Mutating a nanobody against a glutathione S-transferase N-terminal domain-containing protein

The target was a glutathione S-transferase N-terminal domain-containing protein from Motiliproteus.

Target sequence: MKSVRRALGLGVSVLETLVPRNRKRTLKGLSLYHYPACPYCLRVRFAMHRLGVAVECRDIDRRRRWREQLEGEGGKVQVPCLRIAGGDGDVWLYESAAIVDYLQARAREEGR

Starting nanobody, numbered sequentially along the chain: QVQLQESGGGLVQPGGSLRLSCSASGSTSNIAVMGWYRQALGKQRELVANISDGGNTYYIDSVKGRFTISRDNAKNMVYLQMNSLKPEDTAVYFCNAVRLASDPYDPDEFYWGQGTQVTVSS

Predicted starting complex, target first:
């Protein structure tokens, strides 16, 4: 068996493999448009980790359709952008600080 | 339930100013995001500006430097100050609010006003 120390040396994703997902709850109706190396996108993803929440991530550099949705429906190819799905149309929330504010409010409403 | 009512639209000359107001009433305690959208004749509704509960703002490029979104949480109001208006700003302007669901794992609630017409013509 490989040591836990070597597994931790492979990064945070290995730690997630060892921890049950029942403490990270996926927020429904949200999608984060991003690409992994974007510093402002990382700010949002670090905030999600701090808050104990998960959001579906859509990498605009891996799937052309997500870049096309962001441009056509959101109005601008700019990341990070949070899609908040709704019945009469979606809200497209740009700017990492605004996204972090929203996620903090949503985690606070959970209250536990 | 949240009710949104816009006011402040009208007819104005190019270069003029208007201030749109949106009053939120009802169950307003958990409104996380408010914003302004516009729909010109024959076009899709587009974002103009939004503002988070923490006061962080975003504007589309065509209005940056001319429009200012602001929020008065004590009065449950959001405003759009529109300066240096151009004919291409002509549209129906809609207020929007995203209200957090009681259960954070349920979808949020979206509310839209009925719209207010802004017309910029010489």
């Amino acid at each position: 068996m490989k040591s836990v120390r070597r597994a931790l040396g492979l990064g945070v994703s290995v730690l997630e493999t060892l921890v049950p997902r029942n403490r990270k709850r996926t927020l429904k109706g949200l999608s984060l448009y991003h690409y992994p190396a974007c510093p402002y996108c990382l700010r949002v993803r670090f905030a999600m980790h701090r808050l104990g929440v998960a959001v579906e991530c859509r990498d605009i550099d891996r799937r052309r359709r997500w870049r096309e949705q962001l441009e056509g429906e959101g109005g601008k190819v700019q990341v990070p952008c949070l899609r908040i799905a709704g019945g009469d149309g979606d809200v497209w929330l740009y700017e990492s600080a605004a996204i972090v504010d929203y996620l903090q409010a949503r985690a606070r409403e959970e209250g536990r | 339930q949240v009710q949104l009512q816009e006011s402040g639209g009208g007819l104005v000359q190019p270069g003029g100013s208007l201030r749109l107001s949106c009053s939120a009433s009802g169950s307003t305690s958990n409104i996380a995001v408010m914003g302004w959208y516009r729909q010109a004749l024959g076009k899709q509704r587009e974002l103009v500006a939004n503002i988070s509960d923490g006061g962080n703002t975003y504007y589309i490029d065509s209005v940056k430097g001319r429009f200012t979104i602001s929020r008065d949480n004590a009065k449950n109001m959001v405003y759009l100050q529109m300066n240096s208006l151009k004919p291409e700003d002509t549209a129906v302007y809609f207020c929007n609010a995203v209200r957090l669901a009681s259960d954070p794992y349920d979808p949020d609630e979206f509310y839209w006003g009925q719209g207010t017409q802004v017309t910029v013509s010489s």

All structures and outcomes here were predicted by a model rather than measured, and real binding may differ.

Step 1. With N56S in the binder's CDR2, computed binding went down. N56 had rested against target A97 and A98 and hydrogen-bonded to D101 on the same helix. Serine may have been too short to cover that patch, although the variant could not be placed reliably enough to tell. The starting design remained the running best.

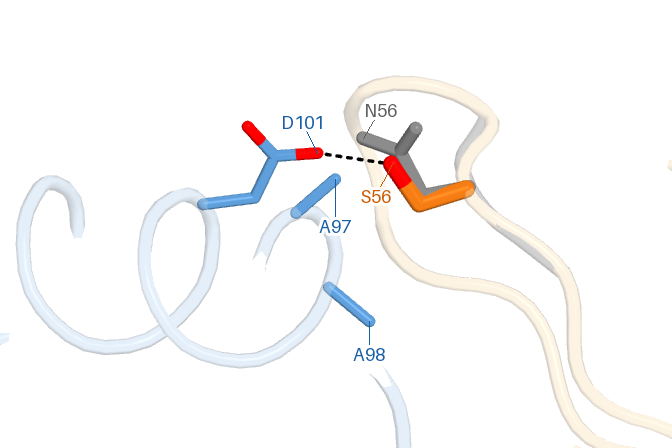
N56S beside target A97, A98 and D101, with the old side chain gray, the new one orange and target residues blue. Dashes in these pictures mark polar contacts in a single prediction; only those that persist from model to model count as bonds in the text.

Step 2. Y58D/Y105D underperformed in silico and was dropped. In CDR2, Y58 had lain against target Y94 and E95, while Y105 in CDR3 only grazed target R25 and K28. No dependable pose emerged. Trading an aromatic ring for a negative charge beside E95 was a plausible cost, but the two mutations were not tested separately.

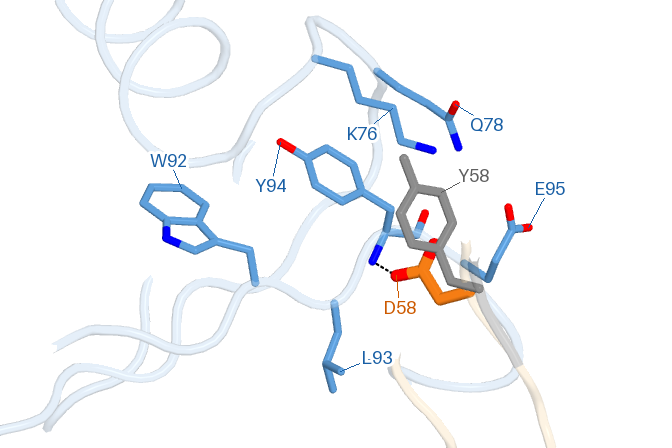
Y58D with target K76, Q78 and W92 through E95.

Step 3. A32D/D108V was predicted to be harmful. Both original residues had met target Y102: A32 in CDR1 sat against it, and D108 in CDR3 hydrogen-bonded to it while forming a salt bridge with target R106. The new geometry was uncertain, but valine could make neither polar bond, and a charge at position 32 probably suited the aromatic surface poorly.

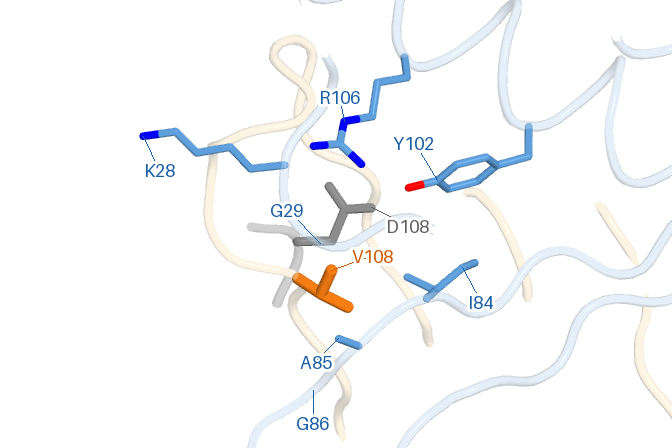
D108V laid onto the earlier pose, near target I84, Y102 and R106.

Step 4. The modelled interface deteriorated with N50V/Y105A, so the starting design stayed in place. Binder N50 had only brushed target W92 and L93, and binder Y105 was similarly peripheral at target R25 and K28. These faint contacts did not explain the loss, and the variant gave no trustworthy structure to inspect.

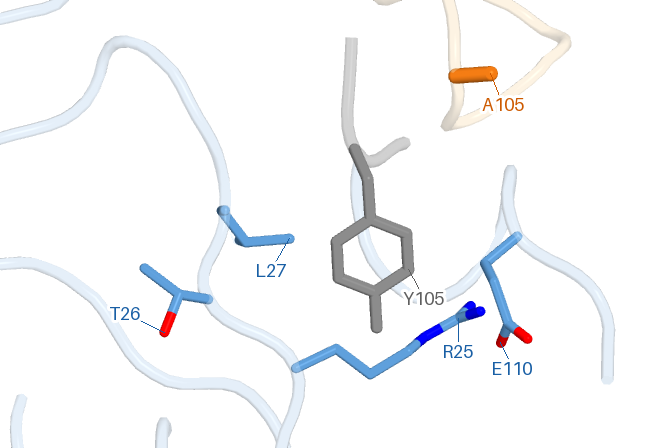
Y105A laid onto the earlier pose, near target R25, T26, L27 and E110.

Step 5. F110I in CDR3 sent computed binding up sharply and became the running best. Phenylalanine had spread across target I84, A85, G86, G89, D90 and V91, whereas isoleucine concentrated on I84, D90 and V91. Elsewhere, binder V33 reached target Y102, binder V98 met target I84, and framework Y37 gained a hydrogen bond to the backbone of target W92. The more compact hydrophobic side chain apparently let the rest of the nanobody settle against the target's strands.

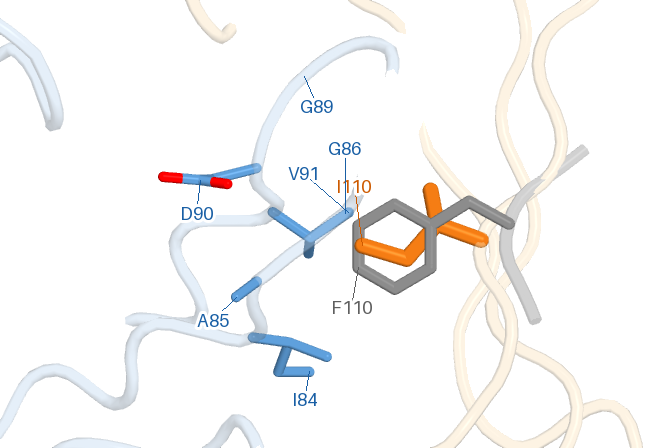
F110I with target I84, A85, G86, G89, D90 and V91.

Step 6. D108G was predicted to destabilize the complex and was not kept. The aspartate had hydrogen-bonded to target Y102 and both leaned on and paired its charge with target R106. Glycine left only a trace of contact with R106, and binder V33 and V98 also came away from Y102. This single mutation suggested that D108 helped hold the neighbouring hydrophobic contacts together.

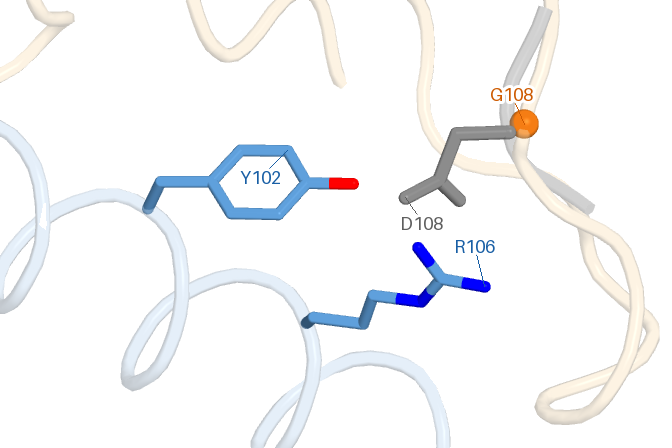
D108G with target Y102 and R106.

Step 7. P104L/P107D, both in CDR3, underperformed the running best in silico. L104 added contacts with target L27, V53 and R106 and a backbone hydrogen bond to target E110, but D107 largely gave up the proline's packing against target K28. Binder V33 and V98 lost target Y102, and binder N50 lost a hydrogen bond to the backbone of target W92. Local gains in the loop may have come at the expense of the wider fit.

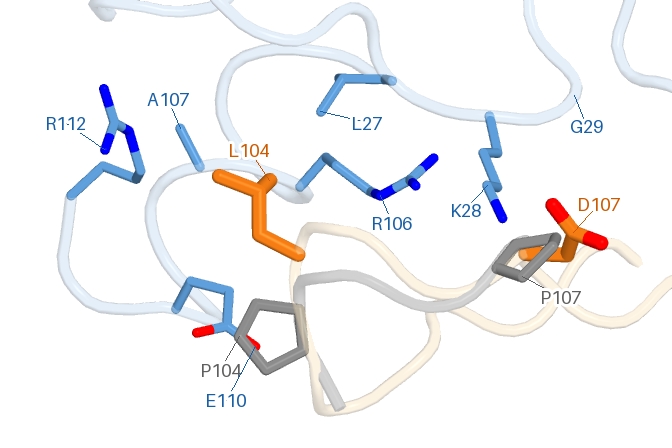
P104L/P107D with target L27, K28, G29, R106 and E110.

Step 8. S52L in CDR2 left computed binding about level and was not carried forward. Serine had contacted target A98 and D101, hydrogen-bonding to the latter, while leucine kept only A98. Binder V33 lost target L93 and binder N56 lost target A97, but binder I110 picked up target A85 and framework W112 bonded to the backbone of target G89. The gains and losses seemed to cancel.

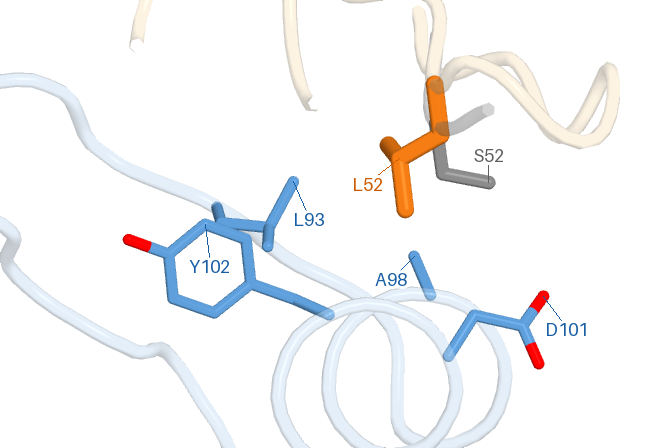
S52L with target L93, A98, D101 and Y102.

Step 9. N56V was predicted to be harmless but no improvement, so asparagine stayed. Valine preserved the packing against target A97 and A98 without the hydrogen bond to target D101. Given the poorer result with serine in step 1, covering the two alanines may have mattered more than that bond, though the comparison spanned different backgrounds.

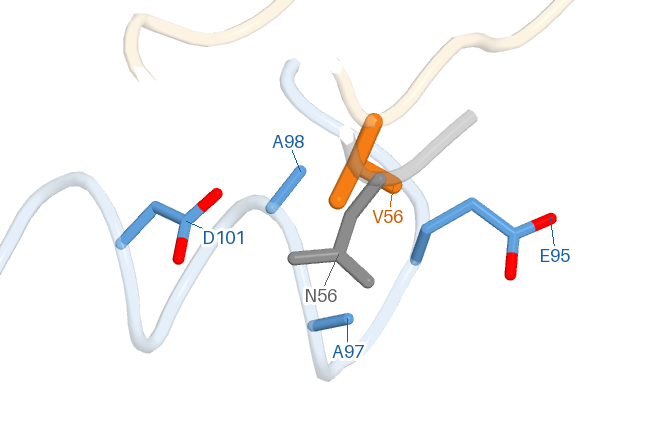
N56V with target E95, A97, A98 and D101.

Step 10. The modelled interface improved with D106G in CDR3, which joined F110I in the running best. The backbone of binder D106 had hydrogen-bonded to target R106, whereas glycine merely skimmed target K28 and R106. Its neighbour Y105, however, gained a backbone-to-backbone hydrogen bond with K28. Glycine tolerates unusual backbone angles, which may have allowed the loop to lie more comfortably.

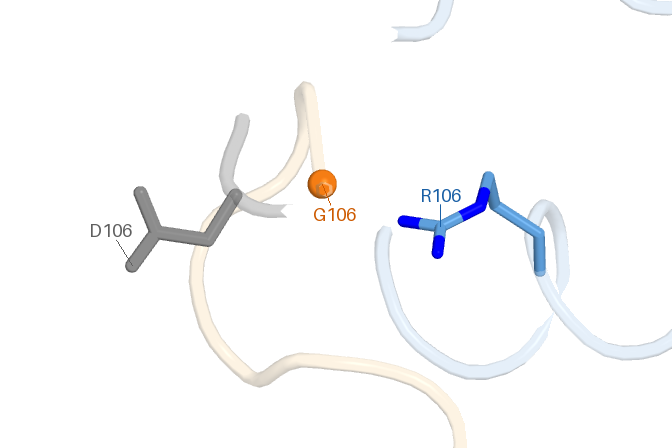
D106G with target R106.

Step 11. Computed binding went down with S52G/L100M. In CDR3, methionine touched the same target residues as leucine had, namely Y102, A105 and R106. G52 lost the serine's hold on target A98 and D101, and the backbone of binder P104 lost its hydrogen bond to target R25. The missing side chain at 52 looked the likelier cause, but a cost from the more flexible methionine could not be excluded.

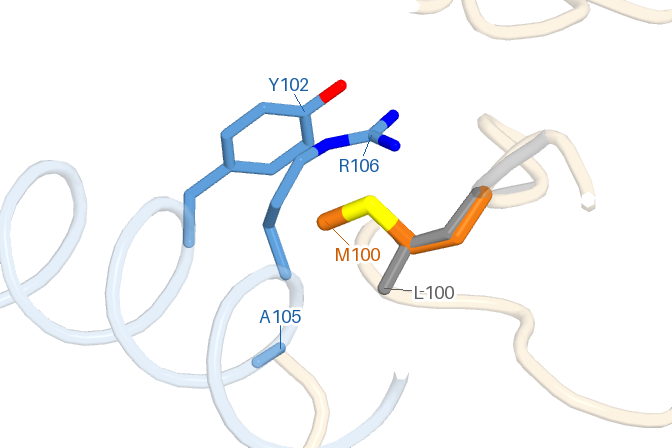
L100M with target Y102, A105 and R106.

Step 12. D108L/I110V was predicted to destabilize the complex severely. L108 lay against target G29 and I84, giving up the polar bonds to target Y102 and R106, while V110 contacted target G86 instead of I84, D90 and V91. Binder V33 also lost Y102, and binder D53 lost a salt bridge with target R108. Despite new contacts from binder L100 and W112, the pair appeared to have pulled CDR3 out of its favoured seat.

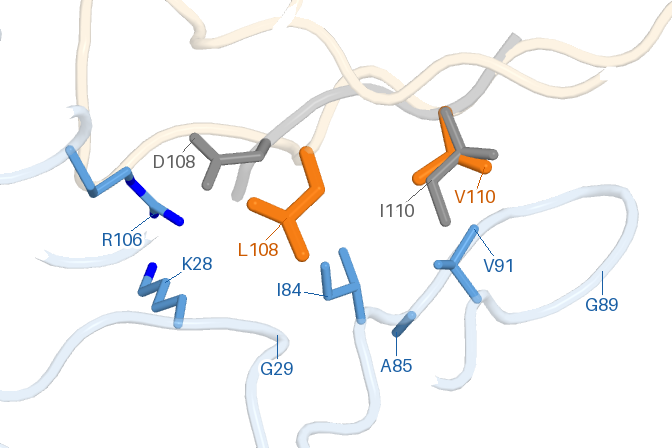
D108L/I110V with target G29, I84, V91 and R106.

Step 13. P104D/D108E underperformed by a wide margin in silico. Previously, the backbone of binder P104 had bonded to target R25, and binder D108 had bridged target Y102 and R106. The variant's placement was unreliable. Glutamate kept the charge but may have been too long for the site, and removing the proline could also have loosened the loop.

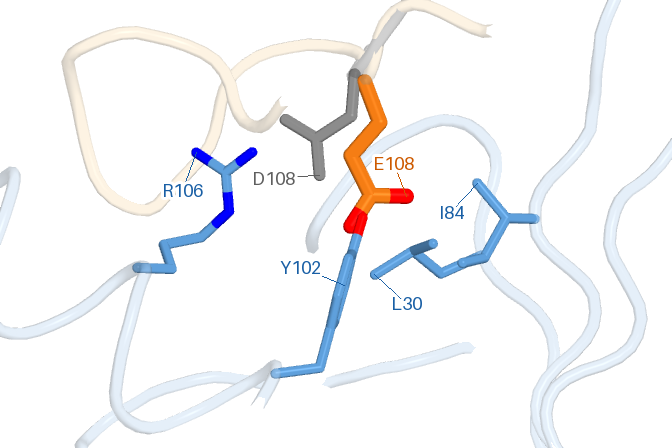
D108E laid onto the earlier pose, near target L30, I84, Y102 and R106.

Step 14. With N50K/D108R, computed binding went down steeply. In the running best, N50 sat against target L93, and D108 still engaged target Y102 and R106. No convincing complex was obtained. Lysine presumably brought a charge onto a hydrophobic spot, while arginine would have turned attraction to R106 into repulsion, and either could have contributed.

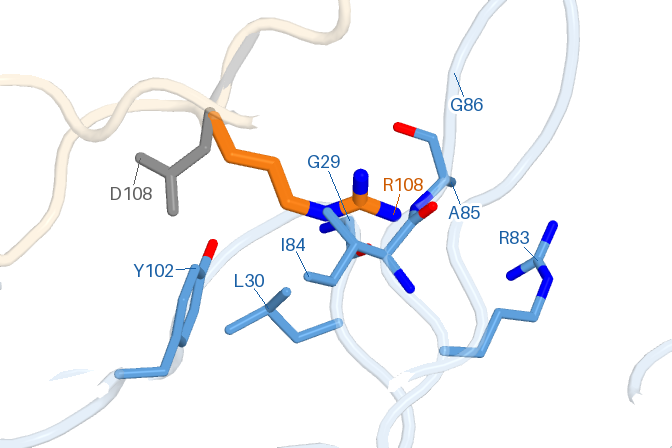
D108R laid onto the earlier pose, near target G29, R83, I84 and Y102.

Step 15. T57E/I110Y was predicted to be very harmful and left the running best unchanged. T57 in CDR2 had been at the fringe of target E95, where another acid might be repelled. Binder I110 had fitted against target I84, D90 and V91. A poor fit for tyrosine would agree with phenylalanine's weaker showing there, but this remained an inference from a double mutant with no settled pose.

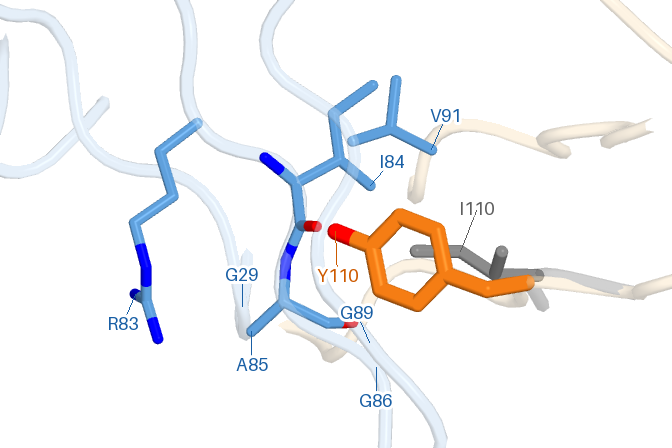
I110Y laid onto the earlier pose, near target I84, A85, G86, G89 and V91.

Step 16. D53S/D103Y outperformed the running best in silico, and both mutations were kept. D53 in CDR2 had formed a salt bridge with target R108 but also sat near the like charge of target D101, and serine made no lasting contact. Position 103 in CDR3 stayed marginal, with tyrosine just reaching target R106 and E110. Binder L100 gained target E109 and the backbone of binder Y105 bonded to target E110, while binder P104 released target R25. Relief of repulsion near the target's acidic residues may have helped, though neither mutation could be credited alone.

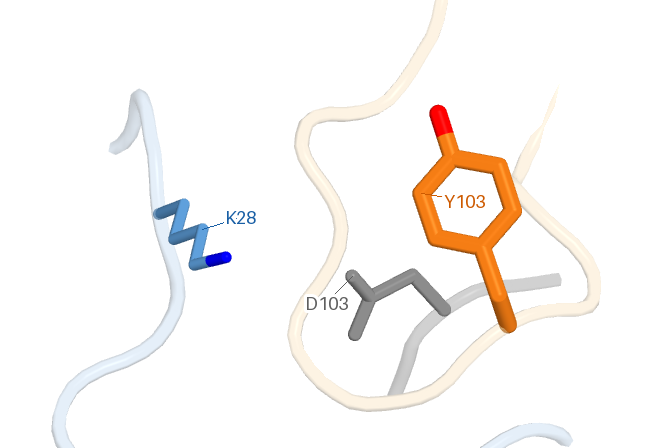
D103Y with target K28.

Step 17. The modelled interface deteriorated badly with V33M/A101R, which was discarded. V33 in CDR1 had touched both target L93 and Y102, but methionine retained only L93. In CDR3, R101 lost the alanine's backbone hydrogen bond to target R106. Binder S52 also lost its packing against target A98 and D101, and binder Y105 its bond to target K28. The longer side chains may have pushed the surfaces apart, with arginine adding repulsion near R106.

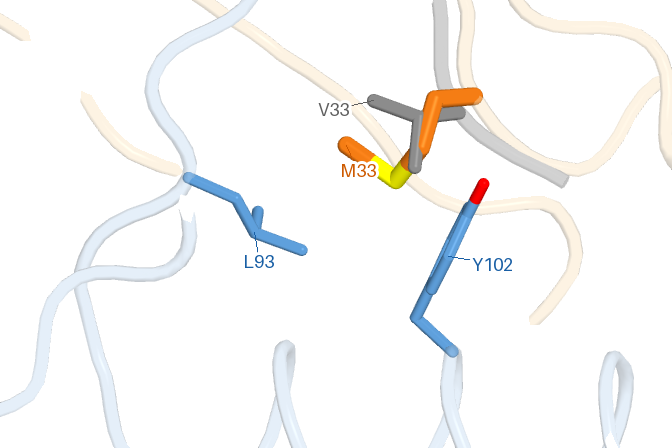
V33M with target L93 and Y102.

The best design overall came from step 16 and carried D53S/D103Y/D106G/F110I. It far outperformed the starting nanobody in silico, and its interface was predicted with confidence.

Final sequence: QVQLQESGGGLVQPGGSLRLSCSASGSTSNIAVMGWYRQALGKQRELVANISSGGNTYYIDSVKGRFTISRDNAKNMVYLQMNSLKPEDTAVYFCNAVRLASYPYGPDEIYWGQGTQVTVSS

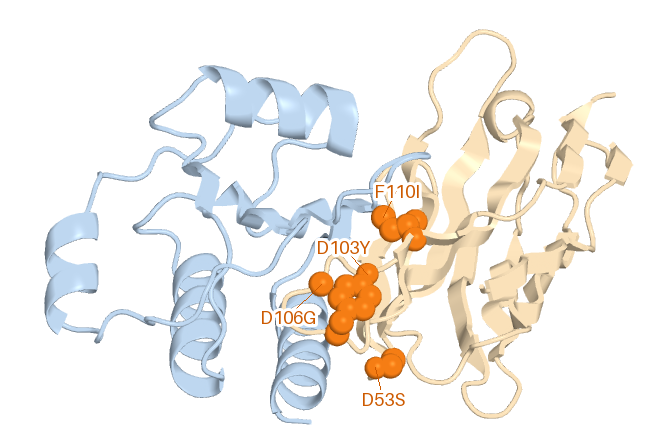
The final complex, with the target pale blue, the binder pale orange and the D53S/D103Y/D106G/F110I side chains as orange spheres.

The predictions favoured a binder with compact hydrophobic side chains against the target's strands and adjacent helix. Isoleucine at binder position 110 suited target I84 and V91, while binder A32, V33, V98 and L100 gathered around target Y102. Aspartate at binder 108 tied that tyrosine to target R106, and every variant replacing it fared worse, although only glycine was tested alone.

Around this core, the favoured design had Y58 against target Y94 and E95, framework Y37 bonded to the backbone of target W92, and framework D61 paired with target K76. Binder positions 52 and 56 seemed to need side chains that reached the helix around target A98: serine or leucine served at 52, and asparagine or valine at 56. The predictions also preferred glycine at binder 106, and serine at 53 together with tyrosine at 103, over the original aspartates.

They argued against an aromatic ring at binder 110, serine at 56 and loss of the aspartate at 108. More tentatively, since the evidence came from paired mutations, they disfavoured glycine at 52, longer side chains at 33 and 101, and new charges at 32, 50 or 58.